The target is a DUF3850 domain-containing protein.

Target sequence: MKVFTTSGLYEIREHRVKIFPSYFEAQVTNSKNFEIRKNDRNYQVGDLLILEEYDPTTENYTGREVHCLITYMTAFKQKPGYVVLGTRKLGTA

Starting antibody Fv, with VH and VL each numbered sequentially: VH: QVQLVQSGAEVKKPGSSVKVSCKASGGTFTSFYIHWVRQAPGQGLEWIGRIDTDDLIANYNQKFKGRATITADKSTSTAYMELSSLRSEDTAVYYCARHEHNSAIGFQYWGQGTLVTVSS VL: QIQLTQSPSSLSASVGDRVTITCSASSSILRLYWYQQKPGKAPKAWIYYTSFLLSGVPSRFSGSGSGTDYTLTISSLQPEDFATYYCQQSFSLQETFGGGTKVEIK

In silico complex, binder last:
């Protein structure tokens, strides 16, 4: 579904992805401001990326999440099908 | 033509379990979440949980953790919600809803609902 | 878990009236969704990301808000708008719905 804004046709896109606790913590502390992912979601700059903390040892989501904006994207020197996403954290819940 | 078709109405006794199915058609089965939402007669909507159809990992409303089990079968494009230890207050219409992985629209496509009645 | 409080729980209005429904969250969220439900039918996605209308939703509907306070407004109520409206948050992993607002004909 498409909507129009003063700047033209716009579609809001959002991606919810699992992230393991150590990488999640790195995003929380700003030690990490990027994601390397298989581009099976057709990521675009300007999309929202929701990092949902999932603990594989308990096989459960922990309930923590980080909301990011994709600010940059490149496949330069990546394995085929993989991209580097530059991320900027948005406000907390 | 996205479509979600749910299994038929069920009448259950207290203490038993129910398993409701939701067959998805249209698009790629592994590209969305299936959410389960219930509505007791004359009441509002209550989220039970969801499953990611790609990795088959579920996330539950804390209220239902321990009683609800959400699964999916990629080979039949079907999601399931099982609720155990049924009580009269579990009488409700149970809906499945589809939420695309890359969409901010939320629960865009809904099944027709399955009435589950729990009575002695 | 974020609780959503809708107000009013029901209202009676005439065709042509301006109707405003509010949804208040127990803590700040970035976005809110609205669903329309008619008796005996599944809910329909109506407004997403606070203010964007789904395809086929009449322009008399609008959504606004931020933080904890959100509204759905119908500028001139029509006969087909009599329904129950639910707000929903998908900001946290624990999805929640508001209690609903039933819009009835006066």
């Amino acid at each position: 579904m498409k909507v129009f804004t003063t700047s033209g046709l716009y579609e809001i896109r959002e991606h919810r992805v699992k992230i393991f606790p150590s990488y999640f913590e790195a995003q929380v502390t700003n030690s990490k401001n990027f994601e390397i992912r298989k581009n099976d979601r057709n990521y675009q700059v300007g999309d929202l990326l929701i990092l949902e903390e999932y603990d594989p040892t308990t096989e459960n989501y922990t309930g923590r999440e980080v909301h990011c904006l994709i600010t940059y994207m490149t496949a330069f020197k990546q394995k085929p099908g993989y991209v580097v996403l530059g991320t900027r954290k948005l406000g907390t819940a | 033509q996205v479509q979600l078709v749910q299994s038929g109405a069920e009448v259950k006794k207290p203490g038993s379990s129910v398993k409701v199915s939701c067959k998805a058609s249209g698009g790629t089965f592994t590209s969305f979440y299936i959410h389960w939402v219930r509505q007791a007669p004359g009441q509002g909507l209550e989220w039970i949980g969801r499953i990611d159809t790609d990795d088959l990992i579920a996330n539950y409303n804390q209220k239902f953790k321990g009683r609800a089990t959400i699964t999916a079968d990629k080979s039949t494009s079907t999601a399931y919600m099982e609720l155990s230890s049924l009580r009269s207050e579990d009488t409700a219409v149970y809906y499945c809803a589809r939420h695309e992985h890359n969409s901010a629209i939320g629960f865009q496509y809904w099944g027709q609902g399955t009435l589950v009645t729990v009575s002695s | 878990q974020i609780q959503l409080t809708q107000s009013p729980s029901s209202l009676s209005a005439s065709v042509g009236d301006r109707v405003t429904i509010t949804c208040s969250a127990s803590s700040s969220i970035l976005r809110l969704y609205w669903y329309q439900q008619k008796p005996g039918k599944a809910p329909k996605a109506w407004i997403y990301y606070t203010s964007f209308l789904l395809s086929g939703v009449p322009s008399r509907f609008s959504g606004s808000g931020s933080g904890t306070d959100y509204t759905l407004t119908i500028s001139s109520l029509q006969p087909e708008d009599f329904a129950t409206y639910y707000c929903q948050q998908s900001f946290s992993l624990q999805e929640t719905f508001g209690g609903g607002t039933k819009v009835e004909i006066k």

All structures and outcomes here are computed predictions rather than experimental measurements.

## Trial 1: VL 30

VL L30, in CDR-L1, only grazes target H67, L90 and G91. What does swapping L to F at position 30 do?

Result: The swap is predicted to boost binding, and this design becomes the template, the running best on which new swaps are made. VL F30 rests against target H67, L90, T92 and A93. The broad ring probably covers this patch well enough to outweigh a lost hydrogen bond between the VL F91 backbone and target H67.

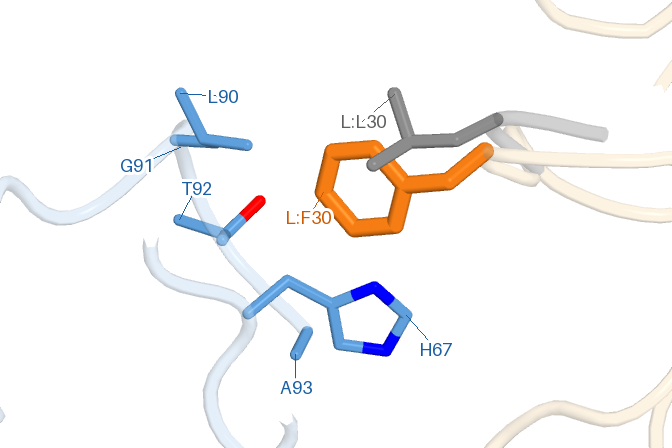
VL L to F at position 30 near target H67 and L90 to A93, with the old side chain gray, the new one orange and target residues blue. Here and below, any dashes link polar atoms that lie close in one sampled model; some don't hold up in repeat predictions, and the text doesn't count them.

## Trial 2: VL 31

VL R31 forms a salt bridge with target E14 and a hydrogen bond with H67, but lies near the target's positive R16. How does R to Y at position 31 fare?

Result: It ranks worse, so the template stays. Tyrosine makes only a hydrogen bond to target E14, and VL S90 loses one to target R16. The lost interactions seem to matter more than any relief from repulsion.

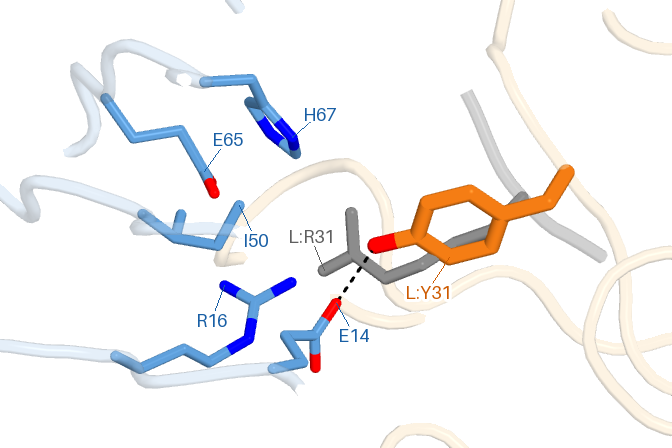
VL R to Y at position 31, with target E14, R16 and H67.

## Trial 3: VH 105

In CDR-H3, VH I105 just brushes target E11. What follows from I to W at position 105?

Result: The modelled interaction gets weaker, and the swap is dropped. Despite its size, tryptophan makes the same faint contact, while a few contacts shift elsewhere. These changes do not clearly explain the loss.

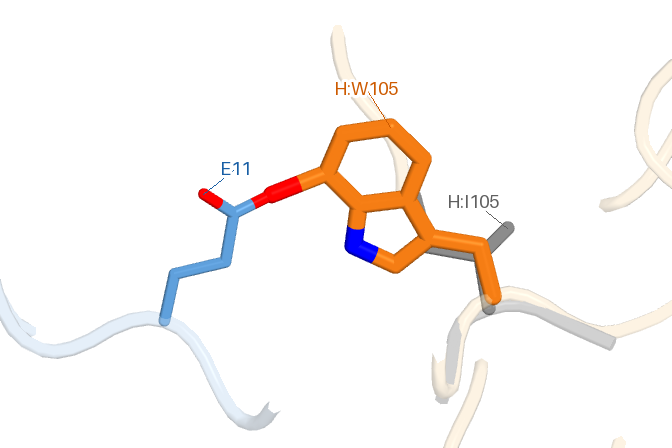
VH I to W at position 105, beside target E11.

## Trial 4: VH 33

VH Y33, in CDR-H1, hydrogen-bonds to the backbone of target R16. What is the effect of Y to R at position 33?

Result: This is expected to reduce affinity, so tyrosine stays. Arginine gains a salt bridge with target E52, but trades the backbone bond for a like-charge encounter with R16. VH I57, VH N59 and VL L93 also lose some packing. The new charge pair apparently cannot repay those costs.

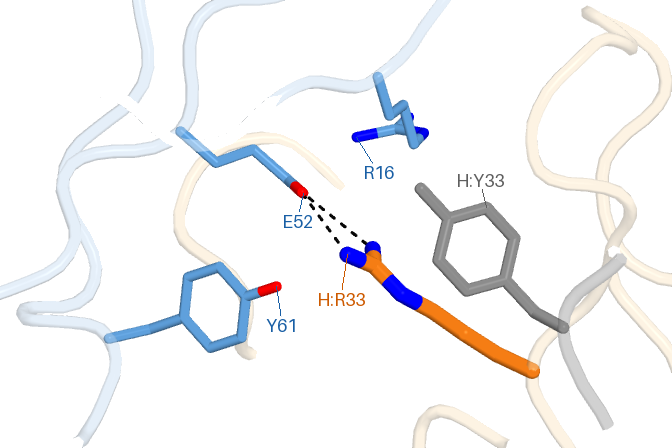
VH Y to R at position 33, with target R16, E52 and Y61.

## Trial 5: VH 104, VL 31 and VL 91

VH A104 lies against target I12 and E14 and shares a backbone hydrogen bond with I12. VL R31 engages target E14 and H67, while VL F91 rests on target E65 and A93. What happens with VH A to L at position 104, VL R to Q at position 31 and VL F to D at position 91 together?

Result: Predicted binding is about the same, and the template is kept. VH L104 loses target I12 but contacts M1, R13 and E14. VL Q31 hydrogen-bonds to target E14, and VL D91 sits near the similarly charged target E65. Gains may offset losses such as the salt bridge, but the individual effects cannot be separated.

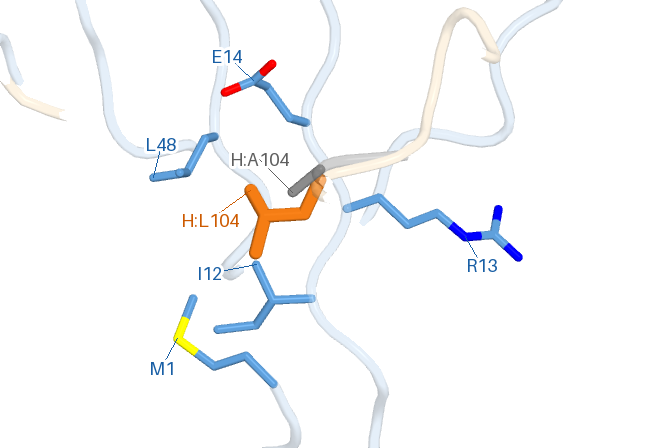
VH A to L at position 104, with target M1, I12, R13 and E14.

## Trial 6: VH 101, VL 48 and VL 90

VH H101 leans on target R41, framework residue VL Y48 skims target Y10 to I12, and VL S90 hydrogen-bonds to target R16 through both backbone and side chain. What comes of combining VH H to T at position 101, VL Y to M at position 48 and VL S to G at position 90?

Result: The design ranks far worse and is discarded. It cannot be placed reliably on the target, so its contacts are unknown. Trimming several supports at once may be responsible, but no single swap can be blamed.

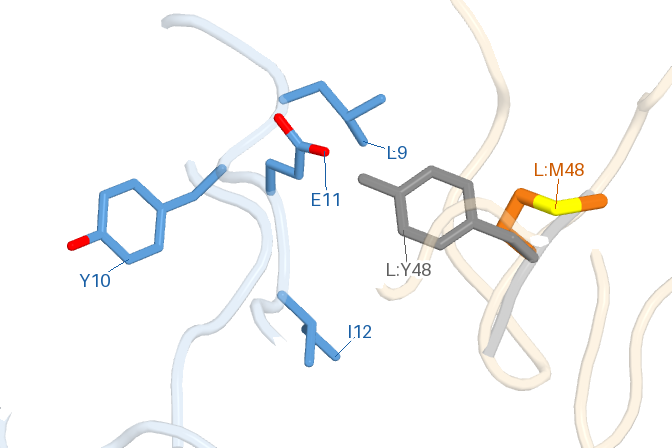
VL Y to M at position 48, laid onto the template's pose, with target L9 to I12.

## Trial 7: VL 92

VL S92, in CDR-L3, hydrogen-bonds to target E65 through its backbone. How does the design respond to S to N at position 92?

Result: The modelled interaction gets much stronger, making this the new template. Asparagine keeps the same backbone bond and shows no new contact, so the contacts leave this large gain unexplained.

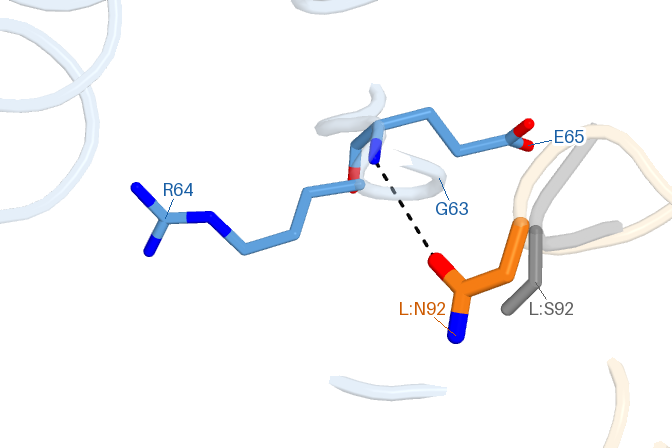
VL S to N at position 92, with target G63, R64 and E65.

## Trial 8: VL 91

The ring of VL F91 sits against target E65 and A93. What does F to Q at position 91 change?

Result: The swap is predicted to be harmless but offers no clear gain, and is not adopted. Glutamine meets both residues only lightly. Elsewhere, VL S90 gains a backbone bond to target R16, while VL L93 loses its bond to target E65 and VH I57 its packing with target Y61. The ring appears dispensable.

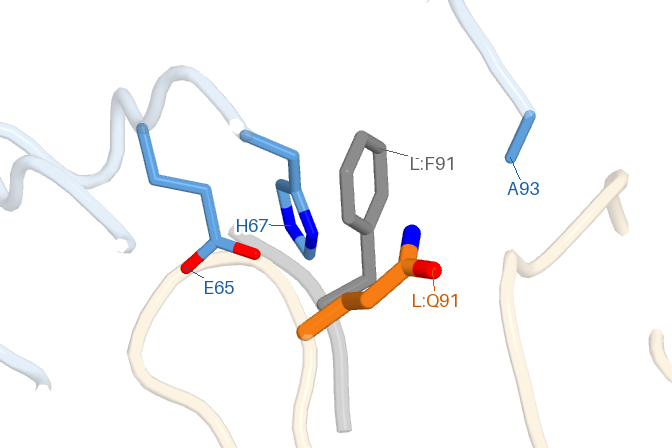
VL F to Q at position 91, with target E65, H67 and A93.

## Trial 9: VH 50, VL 28 and VL 30

VH R50, in CDR-H2, forms a salt bridge with target E52 near R16. VL S28 hydrogen-bonds to the backbone of target A93, and VL F30 covers target H67 and G91 to A93. How do VH R to Y at position 50, VL S to G at position 28 and VL F to V at position 30 fare together?

Result: They are predicted to diminish binding greatly, and none is kept. VH Y50 only grazes target E52 and Y61, VL G28 has no lasting contact, and VL V30 scarcely reaches target H67. The combined losses probably outweigh new salt bridges from VH D52 to target K18 and from VL R31 to target E65.

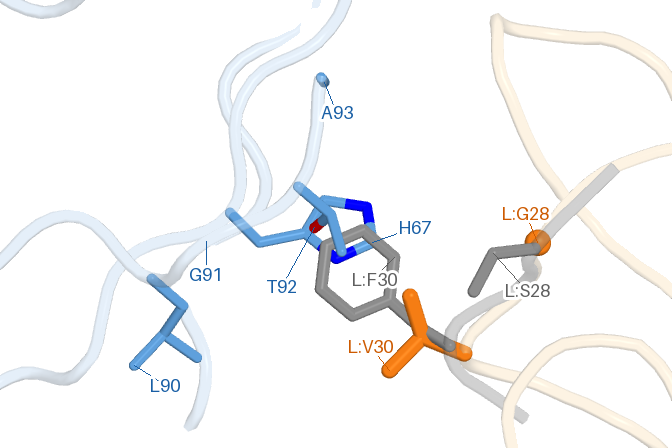
VL F to V at position 30 and S to G at position 28, with target H67 and L90 to A93.

## Trial 10: VH 57

VH I57, in CDR-H2, nestles against target K18, Y54 and Y61. What happens with I to W at position 57?

Result: A large drop in affinity is expected, so isoleucine stays. Tryptophan keeps target Y54 and Y61 and reaches E59 and N60, but leaves K18. VH Y33, N59 and H101 lose contacts with target R16, Y61 and R41, respectively. Despite some gains elsewhere, the bulky ring seems to unsettle how VH sits.

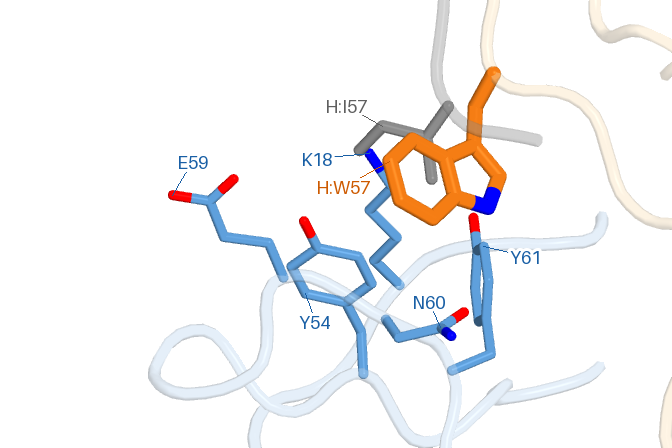
VH I to W at position 57, with target K18, Y54, E59, N60 and Y61.

## Trial 11: VL 30

In the current template, VL F30 spans target H67, G91, T92 and A93. What does F to L at position 30 do now that VL N92 is present?

Result: The reversal ranks worse, and phenylalanine remains. Of those contacts, leucine retains only H67. This supports the idea that the ring's value lies in reaching the end of the target chain.

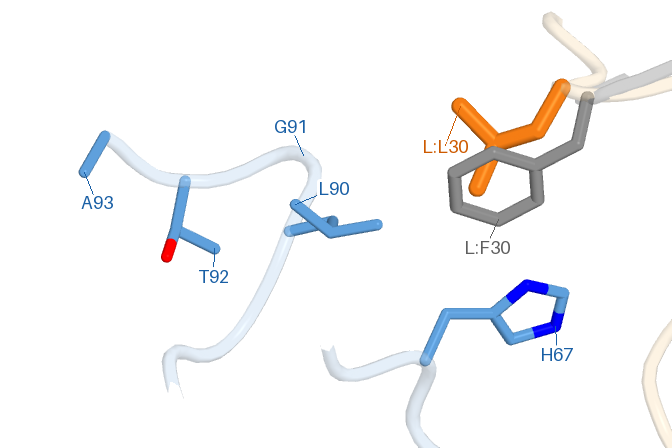
VL F to L at position 30, with target H67 and L90 to A93.

## Trial 12: VH 55

VH D55, in CDR-H2, makes a salt bridge with target K18. What follows from D to S at position 55?

Result: The swap is predicted to be harmful and is set aside. Short, uncharged serine finds no stable partner on the target, which suggests that the negative charge facing K18 is useful.

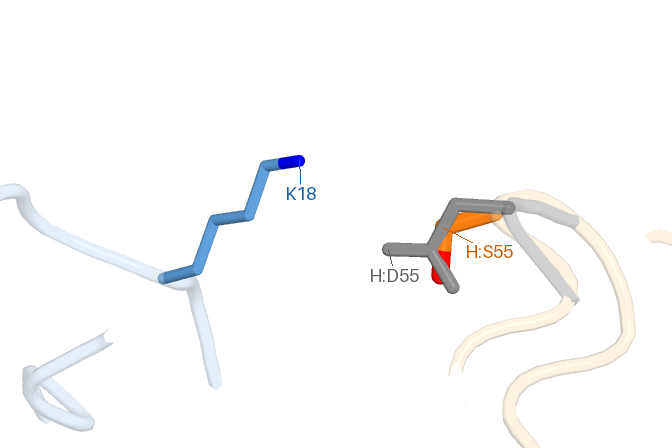
VH D to S at position 55, beside target K18.

## Trial 13: VL 93

VL L93, in CDR-L3, fits against target E52, Y61 and G63, and its backbone hydrogen-bonds to E65. How does L to M at position 93 compare?

Result: The modelled interaction is essentially unchanged, and the template keeps leucine. Methionine reproduces the same contacts, probably because it is also hydrophobic and similar in size.

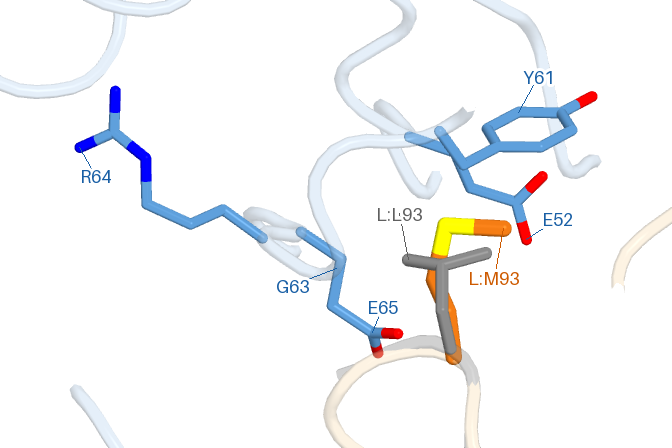
VL L to M at position 93, with target E52, Y61, G63 and E65.

## Trial 14: VH 99, VH 103 and VL 91

In CDR-H3, VH H99 brushes target R16 and VH S103 brushes target E14, while VL F91 rests on target E65 and A93. What is the joint effect of VH H to K at position 99, VH S to T at position 103 and VL F to Q at position 91?

Result: The combination is expected to enhance affinity, and all three swaps enter the template. VH K99 forms a salt bridge with target E14, and VH T103 bonds to that residue backbone to backbone. VL Q91 makes only light contacts, and VL L93 again loses its bond to target E65. Since the VL swap alone is neutral in trial 8, the gain probably comes from the VH pair, though neither member is tested separately.

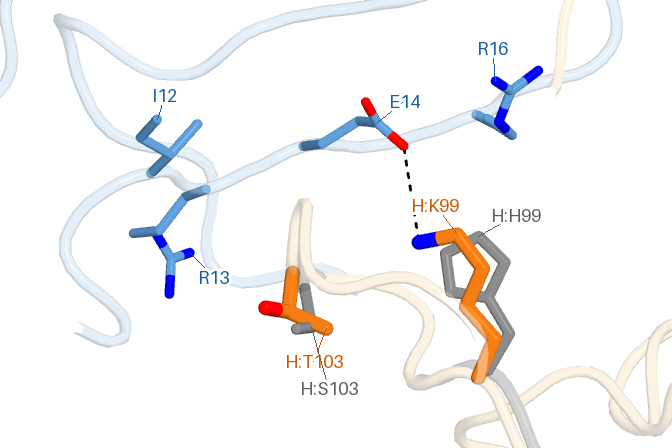
VH H to K at position 99 and S to T at position 103, with target I12, R13, E14 and R16.

## Trial 15: VL 48

VL Y48 now hydrogen-bonds to the backbone of target Y10 and lies against I12. What does Y to I at position 48 do at this framework site?

Result: It is predicted to diminish binding, so the template stands. Isoleucine contacts target V3 instead, and VH N102 and T103 lose their backbone bonds with target E14. Tyrosine's ring and hydroxyl may both hold the target loop and help keep CDR-H3 aligned.

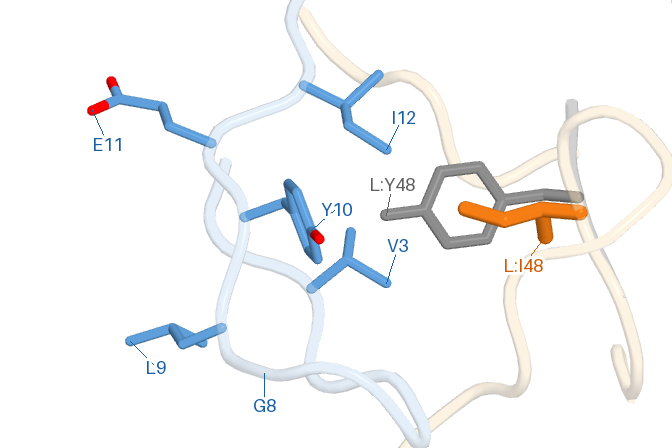
VL Y to I at position 48, with target V3, Y10 and I12.

## What the predictions favor

The best design comes from trial 14 and ranks far better than the start, with a confidently predicted interface. It carries VH K99 and T103, and VL F30, Q91 and N92.

Final sequence: VH: QVQLVQSGAEVKKPGSSVKVSCKASGGTFTSFYIHWVRQAPGQGLEWIGRIDTDDLIANYNQKFKGRATITADKSTSTAYMELSSLRSEDTAVYYCARKEHNTAIGFQYWGQGTLVTVSS VL: QIQLTQSPSSLSASVGDRVTITCSASSSIFRLYWYQQKPGKAPKAWIYYTSFLLSGVPSRFSGSGSGTDYTLTISSLQPEDFATYYCQQSQNLQETFGGGTKVEIK

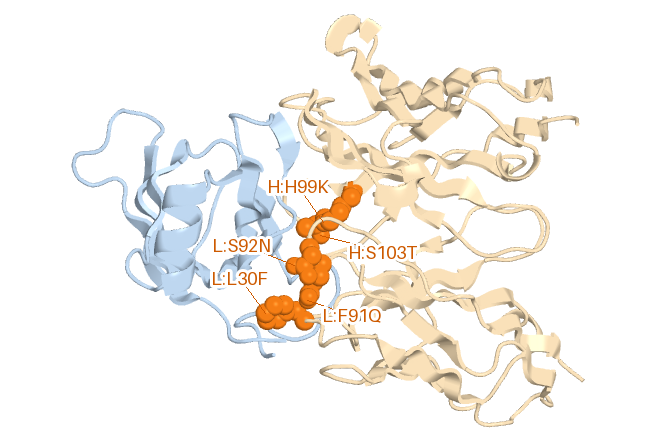
The whole final complex, with the target pale blue, the binder pale orange and side chains that differ from the start as orange spheres.

The predictions favor a binder that matches the charges on the target's strands: VL R31 and VH K99 facing target E14, VH D55 facing target K18, and VH R50 facing target E52. The evidence for VH K99 and R50 comes only from combined swaps. Backbone hydrogen bonds from VH 102 to 104 also tie CDR-H3 to target I12 and E14.

For packing, they favor an aromatic ring at VL 30, tyrosines that bond to the target backbone at VH 33 and VL 48, and medium-sized hydrophobic side chains at VH 57 and VL 93. Asparagine is strongly preferred to serine at VL 92, for unclear reasons, while VL 91 accepts either phenylalanine or glutamine.

They disfavor tryptophan at VH 57 or 105, arginine at VH 33 beside target R16, tyrosine at VL 31, losing the charge at VH 55, and stripping several established contacts at once.